Fitting a nanobody to Histomonas meleagridis flavodoxin

This site on flavodoxin from Histomonas meleagridis poses a mixed chemical problem. Its helices and loops place positive charges, aromatic rings and polar backbone groups close together, and a binder has to make up for the water it strips from any polar group it covers. Everything said here about binding, structures and outcomes alike, is computed rather than measured.

Target sequence: MIFLITSLMRISSLEGKKVLVAFYTKTGTTKQVADIIKENIDGDIFQIQTLTPYPDDHDMLIGQVKKELKNENFPEIVSKGDIANYGVIFVGSPCWWSRLSCPVATFLKSSNFSGKIIIPFVTHGGSGIAFTVNDIKKYAPGAKVLGGAAFGDKRWVRQFQRSEVEHWLNGINL

Starting nanobody: EVQLVESGGGLVQAGGSLRLSCVASGIDLEEEQLAWYRQPPGNERDWVATITDFGAAYADSVKGRFTVSRDNAKNTLYLQMNSLEPEDTATYYCWDVLRRIWGQGTLVTVSS

This is the structural model for those sequences.
């Protein structure tokens, strides 16, 4: 019998709960954090995907995102997933214009999160966590939304380290 | 061409105040997502504050002491720093988040 359980027991407050890691990523940075979370918990993973991809050109991306936020005309997603059986949901998003990414807003608006615990995690190019937690509260009324964590992207500011994600996870109290 | 130029750094005693300015050219700061960063000697740049049309957010280490603001008529971003401590000694940079443009920095030294 092999006892290789060091990573599975880092987050005792999640023990006995059904956990989902739901996230959107454009460039893969938010996926990197989601994967680290998944390595450290016993739960399922769900990647939010837009029906129509955002443009790769940076100027076109920031322009489209600004318009979507201003008009609250958020993109369609391929699937809203099935959140009904999860009590705890990690919600991962890039931080665009200091706000929750629009695909994650669509995901939250597509299902009833009342009574669930939402644990936010964001990746950013220099905004910090900004208003993303407030946005999650707005789009998931009735959920218990924790303070979350923000992780920087080194391509533009400071690369987060795996240890920062792991340290944050060890501090989670439900 | 887009440029961000910081000024207002200098030597100040602990407990003192200082206001930094970041003047933009080539863009209209009114429509931008702007941040202050600081780089202590021998360390990496740390986030200080971010301002957008939606308001301002601050790092825990500066909350209640620092205030970010902007004057759209002057196309200038400000950082008001009060109750300064030696740990606030750093080169301060303004940063346009989405355009990925750094200023050249302005040095703040807080003496004990």

Numbering runs sequentially along each chain and follows no antibody scheme. Each step edits the parent, the best design so far. The starting nanobody has no reliably predicted position on the target.

Step 1. Q: The edit is F to M at position 54, in CDR2, where the contacts of F54 are unknown. For predicted binding, is this an upgrade or a downgrade? A: A downgrade, so the parent stays. The variant, with a flexible chain in place of a ring, cannot be placed reliably either, and no contacts explain the result.

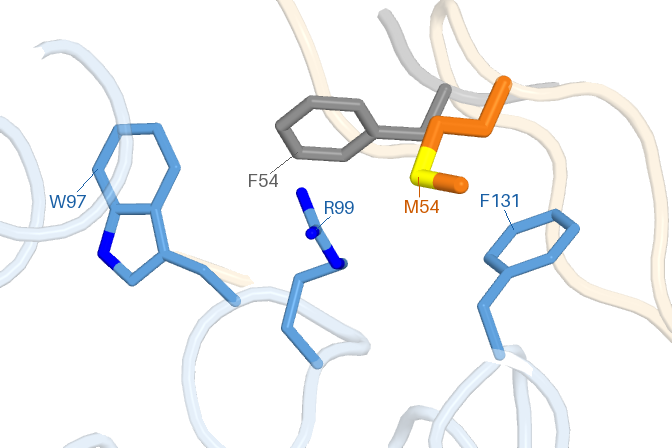
F to M at position 54, with the old side chain gray, the new one orange, and target W97, R99 and F131 blue. The close-ups each come from a single predicted structure, whose polar contacts are dashed; some don't hold up in repeat predictions, and the text doesn't count them.

Step 2. Q: The edit is R to N at position 100, in CDR3, again with no known contacts. Is the variant predicted to hold the target more tightly? A: Seemingly not; its grip loosens, and R100 stays. A positive charge is removed, but without a dependable model of the complex the cause remains open.

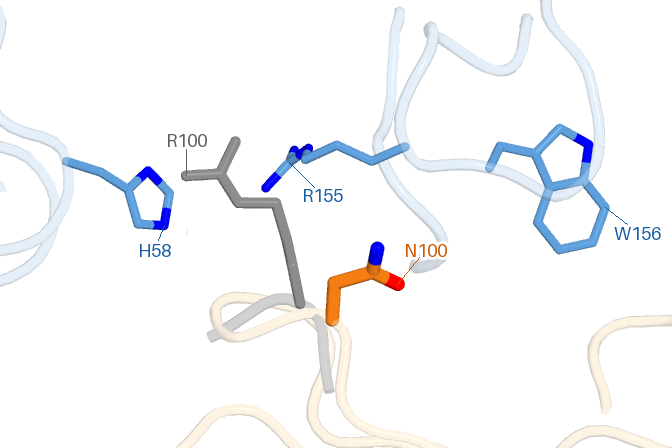
R to N at position 100, with target H58, R155 and W156.

Step 3. Q: Binder G55, in CDR2, has no established partner. Would you expect G to S at position 55 to be a gain or a loss for binding? A: A predicted loss, and the edit is dropped. How the nanobody sits is still uncertain, so the interface offers no explanation.

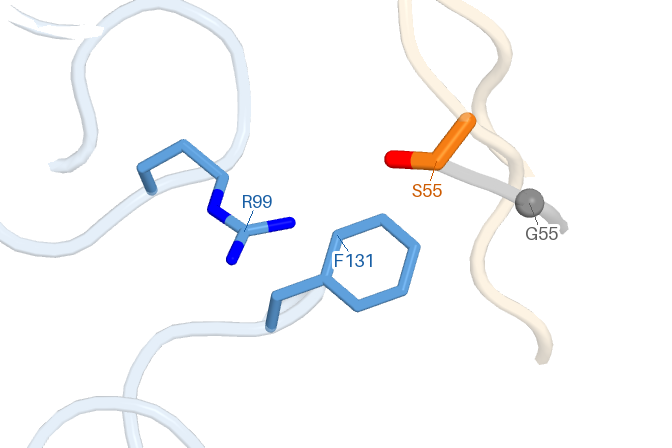
G to S at position 55, with target R99 and F131.

Step 4. Q: The edits are Q to E at position 33, in CDR1, and D to F at position 53, in CDR2; neither old residue has known contacts. Is the pair an upgrade or a downgrade for predicted binding? A: An upgrade, and it becomes the parent. A definite arrangement emerges: binder E33 rests against target W97 and hydrogen-bonds to the backbone and side chain of S98, while binder F53 lies against target K66, K70 and W97. The carboxylate plausibly fixes the loop's position while the ring covers nonpolar surface, including the lysine stems, but neither edit can take sole credit.

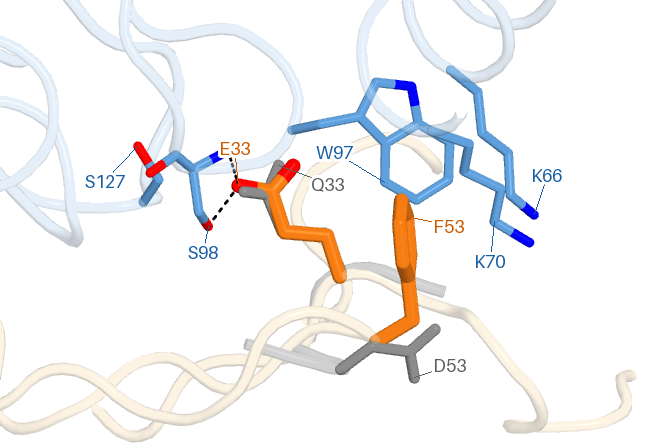
Q to E at position 33 and D to F at position 53, with target K66, K70, W97, S98 and S127.

Step 5. Q: In CDR2, T50 touches target S127 and hydrogen-bonds to its backbone, while T52 grazes target W97, S98 and F131. With T to V at position 50 and T to S at position 52, is the modelled hold tighter? A: Seemingly yes, and both edits carry forward. V50 gives up the hydrogen bond but contacts target S127 and A130, S52 brushes target W97 and S98, and binder F54 now meets W97. A nonpolar side chain beside a smaller one may let CDR2 settle more snugly.

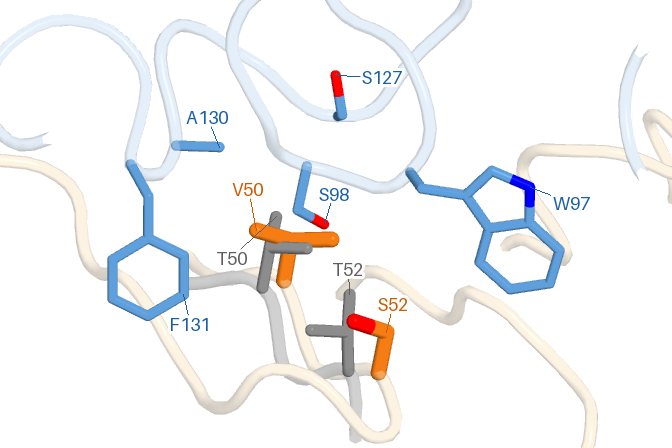
T to V at position 50 and T to S at position 52, with target W97, S98, S127, A130 and F131.

Step 6. Q: Binder A57, in CDR2, sits against target A130 and F131, and binder R100 just reaches target H58. Are A to R at position 57 and R to I at position 100 together a gain or a loss? A: A loss in computed binding, so the parent stands. R57 keeps both neighbours and adds a hydrogen bond to the A130 backbone, but I100 has no lasting contact and binder W95 parts from target W156. That lost aromatic packing may outweigh the new bond, though either edit could be responsible.

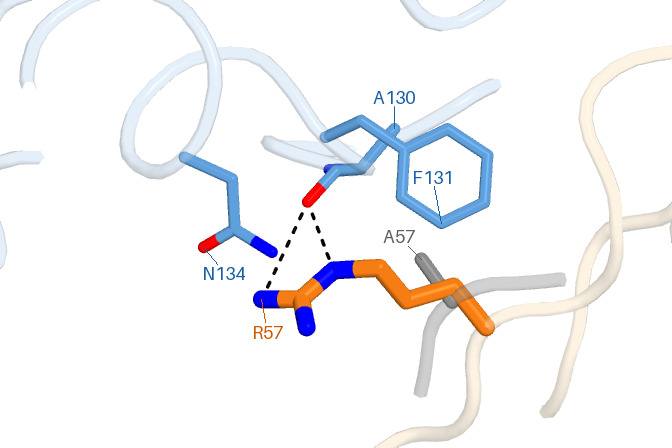
A to R at position 57, with target A130, F131 and N134.

Step 7. Q: Binder L98, in CDR3, makes a backbone hydrogen bond to target H58 and leans on I62 and W97. Is L to Y at position 98 an upgrade or a downgrade for binding? A: A predicted upgrade, and Y98 joins the parent. It packs against target H58 and I62, and binder E33 gains a hydrogen bond to target S127. The broad ring probably covers this helical patch better than a branched chain does.

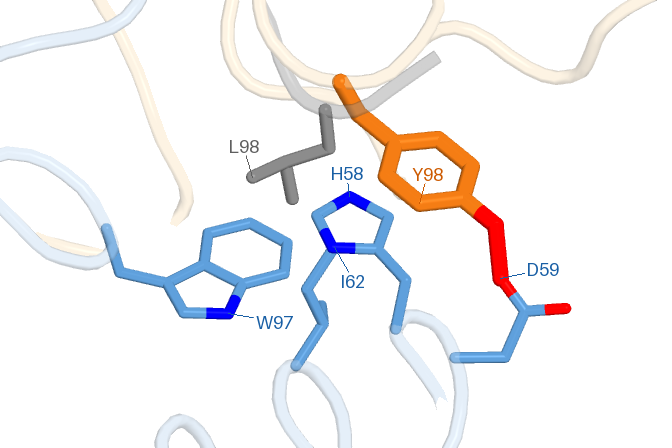
L to Y at position 98, with target H58, D59, I62 and W97.

Step 8. Q: Binder S52 lightly touches target W97 and S98, and binder A57 rests on target A130 and F131. Do S to H at position 52 and A to H at position 57 tighten the predicted hold? A: Seemingly not; it loosens greatly, and both are discarded. H52 presses on target S98, and H57 keeps the alanine's contacts while hydrogen-bonding to the A130 backbone. However, binder E33 loses its bond to target S127, which suggests that the added bulk shifts the nanobody.

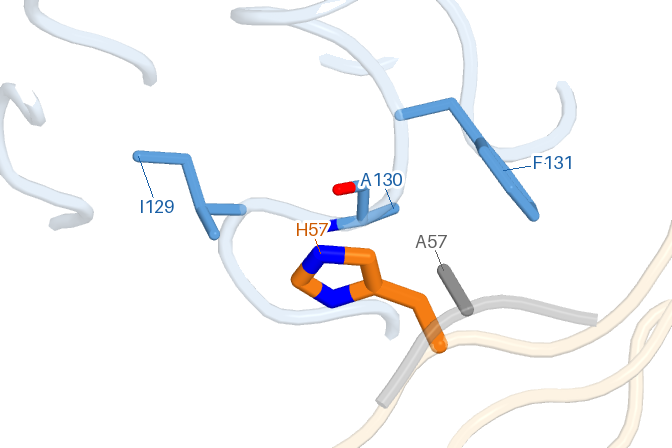
A to H at position 57, with target I129, A130 and F131.

Step 9. Q: Binder E33 contacts target W97 and S98 and hydrogen-bonds to S98 and S127, while V97, in CDR3, covers target G126. In your view, are E to H at position 33 and V to N at position 97 a gain or a loss? A: A large predicted loss, leaving the parent unchanged. The nanobody no longer has a trustworthy placement. Removing the carboxylate's hydrogen bonds is a likely cause, although making position 97 polar may also hurt.

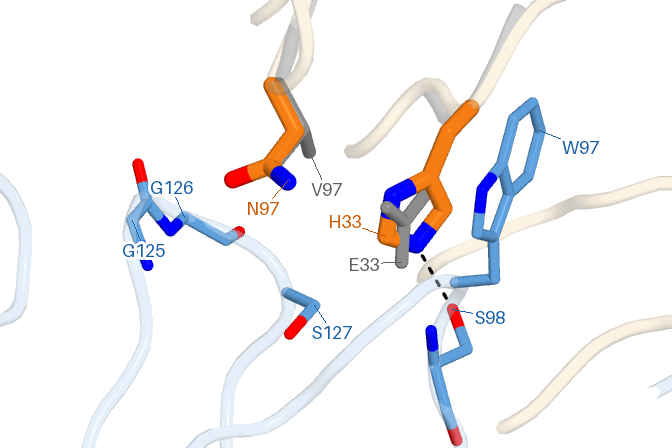
E to H at position 33 and V to N at position 97, with target W97, S98, G125, G126 and S127.

Step 10. Q: Binder E31, in CDR1, forms a salt bridge with target K66. For modelled binding, is E to L at position 31 an upgrade or a downgrade? A: A downgrade, so E31 stays. L31 only skims target W97, and so little nonpolar contact probably cannot repay the loss of a charge pair.

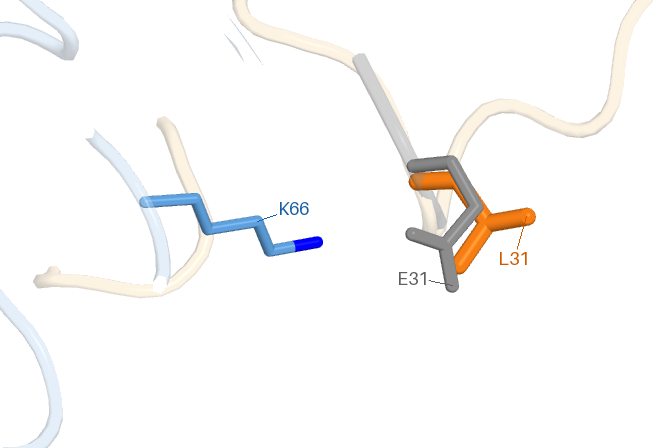
E to L at position 31, with target K66.

Step 11. Q: Binder E33 engages target W97, S98 and S127, and binder V50 lies against target S127 and A130. With E to P at position 33 and V to L at position 50, is a tighter hold expected? A: Seemingly not; the predicted grip is far looser, and neither edit is kept. The complex can no longer be modelled with confidence. Proline cannot reproduce the glutamate's hydrogen bonds and restricts the backbone, while leucine may crowd its neighbours; these possible effects cannot be separated.

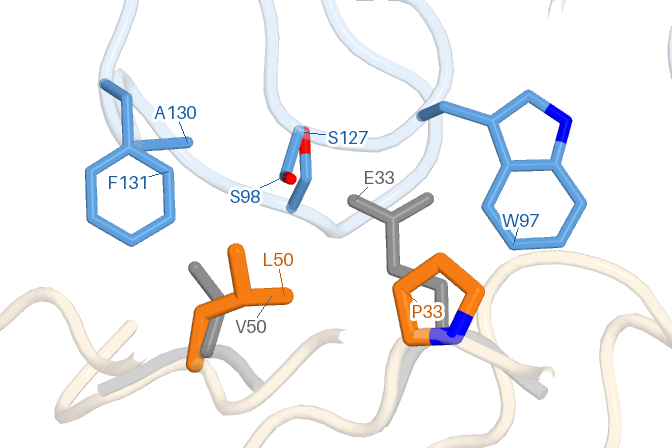
E to P at position 33 and V to L at position 50, with target W97, S98, S127, A130 and F131.

Step 12. Q: Binder S52 makes only glancing contact with target W97 and S98. Would you call S to H at position 52, on its own, a gain or a loss? A: A large loss in predicted binding, so S52 remains. The variant has no dependable position on the target, which suggests there is too little room here for a ring. This edit could account for the setback in step 8, leaving the effect of H57 unresolved.

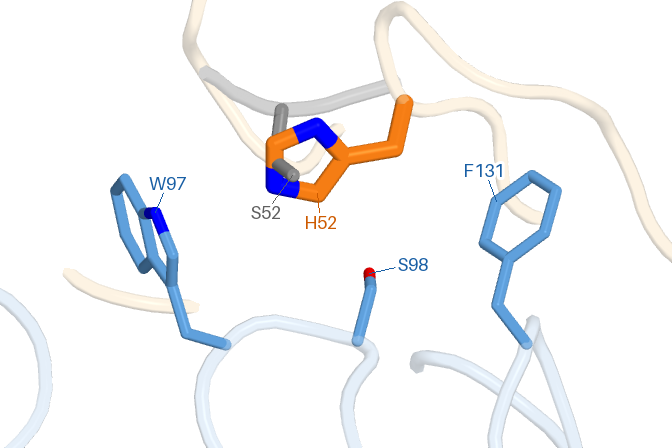
S to H at position 52, with target W97, S98 and F131.

Step 13. Q: In the current parent, R100 lies against target R155. Is R to T at position 100 an upgrade or a downgrade for computed binding? A: Neither; a sideways move, and the parent is retained. T100 finds no regular partner, so the old contact seems to be worth little, perhaps because repulsion between two arginines offsets their packing. The loss with asparagine in step 2 arises in a different, unplaced parent and need not involve this contact.

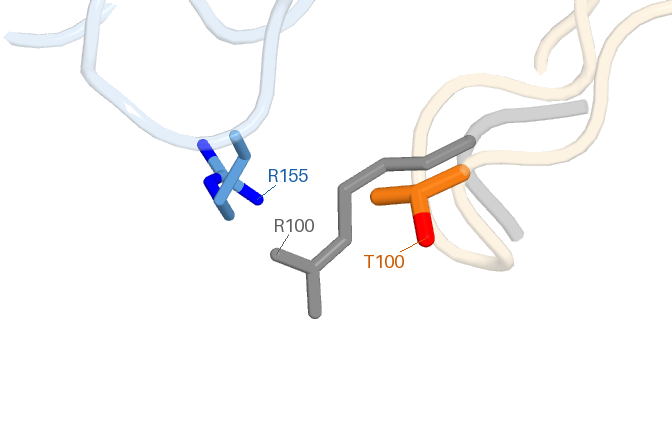
R to T at position 100, with target R155.

Step 14. Q: Binder F54 now rests against target L69, K70 and R99. Does F to Q at position 54 give a tighter predicted hold? A: Seemingly yes, and the variant becomes the parent. Q54 both touches and hydrogen-bonds to target R99; binder S52 settles against target W97, while binder E33 loses its packing with target S98. An amide oxygen can accept a hydrogen bond from arginine, which may suit this spot better than phenylalanine or the methionine tried on the starting design.

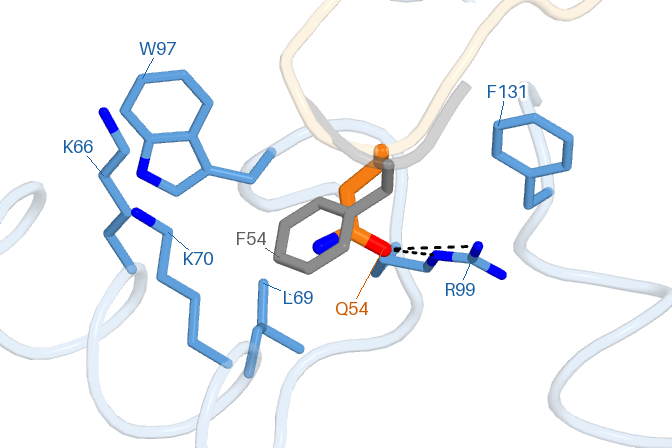
F to Q at position 54, with target K66, L69, K70, W97, R99 and F131.

Step 15. Q: Binder E31 pairs with target K66, and binder V50 contacts target S127 and A130. Are E to L at position 31 and V to T at position 50 a gain or a loss? A: A large predicted loss, and both are dropped. L31 merely brushes target K66 and W97, while T50 touches S127 and hydrogen-bonds to its backbone but loses A130. The drop exceeds that in step 10, hinting that valine's packing is worth more than threonine's bond, although the parents differ.

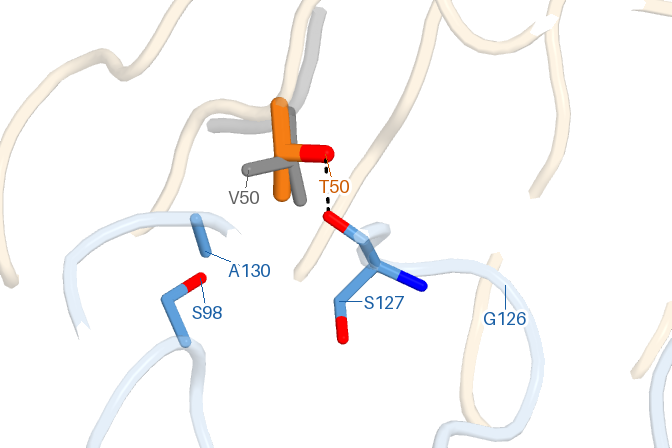
V to T at position 50, with target S98, G126, S127 and A130.

Step 16. Q: In CDR1, E30 has no persistent target contact, and E31 has its salt bridge to target K66. Are E to W at position 30 and E to L at position 31 an upgrade or a downgrade? A: A downgrade in predicted binding, so the parent stays. W30 finds no steady partner, L31 grazes target K66 and W97, and binder R100 comes near the like charge of target K154. The missing salt bridge is the likeliest cause, since every variant with L31 falls behind its parent.

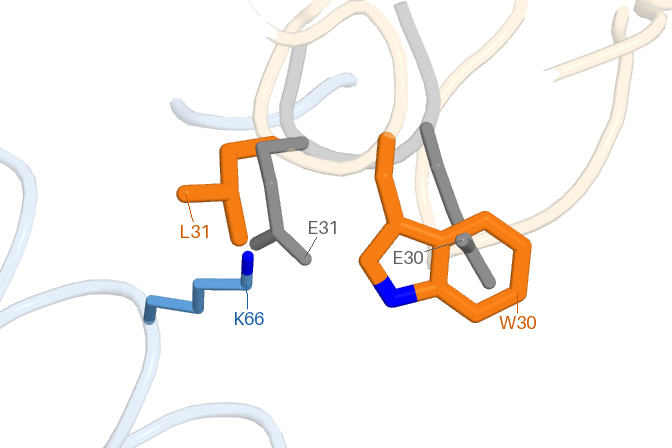
E to W at position 30 and E to L at position 31, with target K66.

The best design overall comes from step 14 and differs from the start by carrying E33, V50, S52, F53, Q54 and Y98. It is predicted to bind far better than the start, and its interface is modelled with confidence.

Final nanobody: EVQLVESGGGLVQAGGSLRLSCVASGIDLEEEELAWYRQPPGNERDWVAVISFQGAAYADSVKGRFTVSRDNAKNTLYLQMNSLEPEDTATYYCWDVYRRIWGQGTLVTVSS

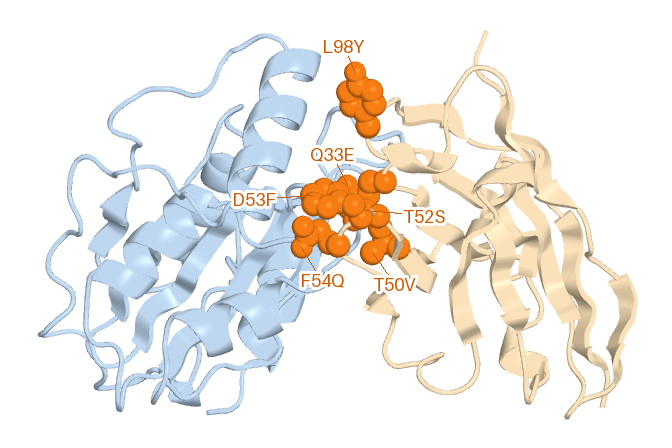
The final complex, with the target pale blue, the binder pale orange and side chains that differ from the start as orange spheres.

What does this target want from a binder? The predictions favor acidic side chains in CDR1, with E31 pairing with target K66 and E33 hydrogen-bonding to target S98. In CDR2 they favor a compact nonpolar V50 against target S127 and A130, a small S52 beside target W97, an aromatic F53 across target K66, L69, K70 and W97, and a hydrogen-bond acceptor, Q54, for target R99. In CDR3 they favor the ring of Y98 over target H58 and I62. Of the retained edits, only Q54 and Y98 show their benefit singly.

Unchanged binder residues complete the modelled interface. Y37, W47 and W95 hydrogen-bond to the target backbone from G125 to S127, V97 covers target G126, A57 meets target A130 and F131, W102 rests on target W156 and V157, and E44 forms a salt bridge with target R158. Position 100 appears to matter less, since it tolerates threonine.

The predictions argue against trading either contacting CDR1 acid for the uncharged residues tried, and against histidine's bulk at position 52. They also discourage pursuing a hydrogen bond at the expense of fit: the variants that add one at position 50 or 57, each alongside another edit, all lose other contacts and fare worse.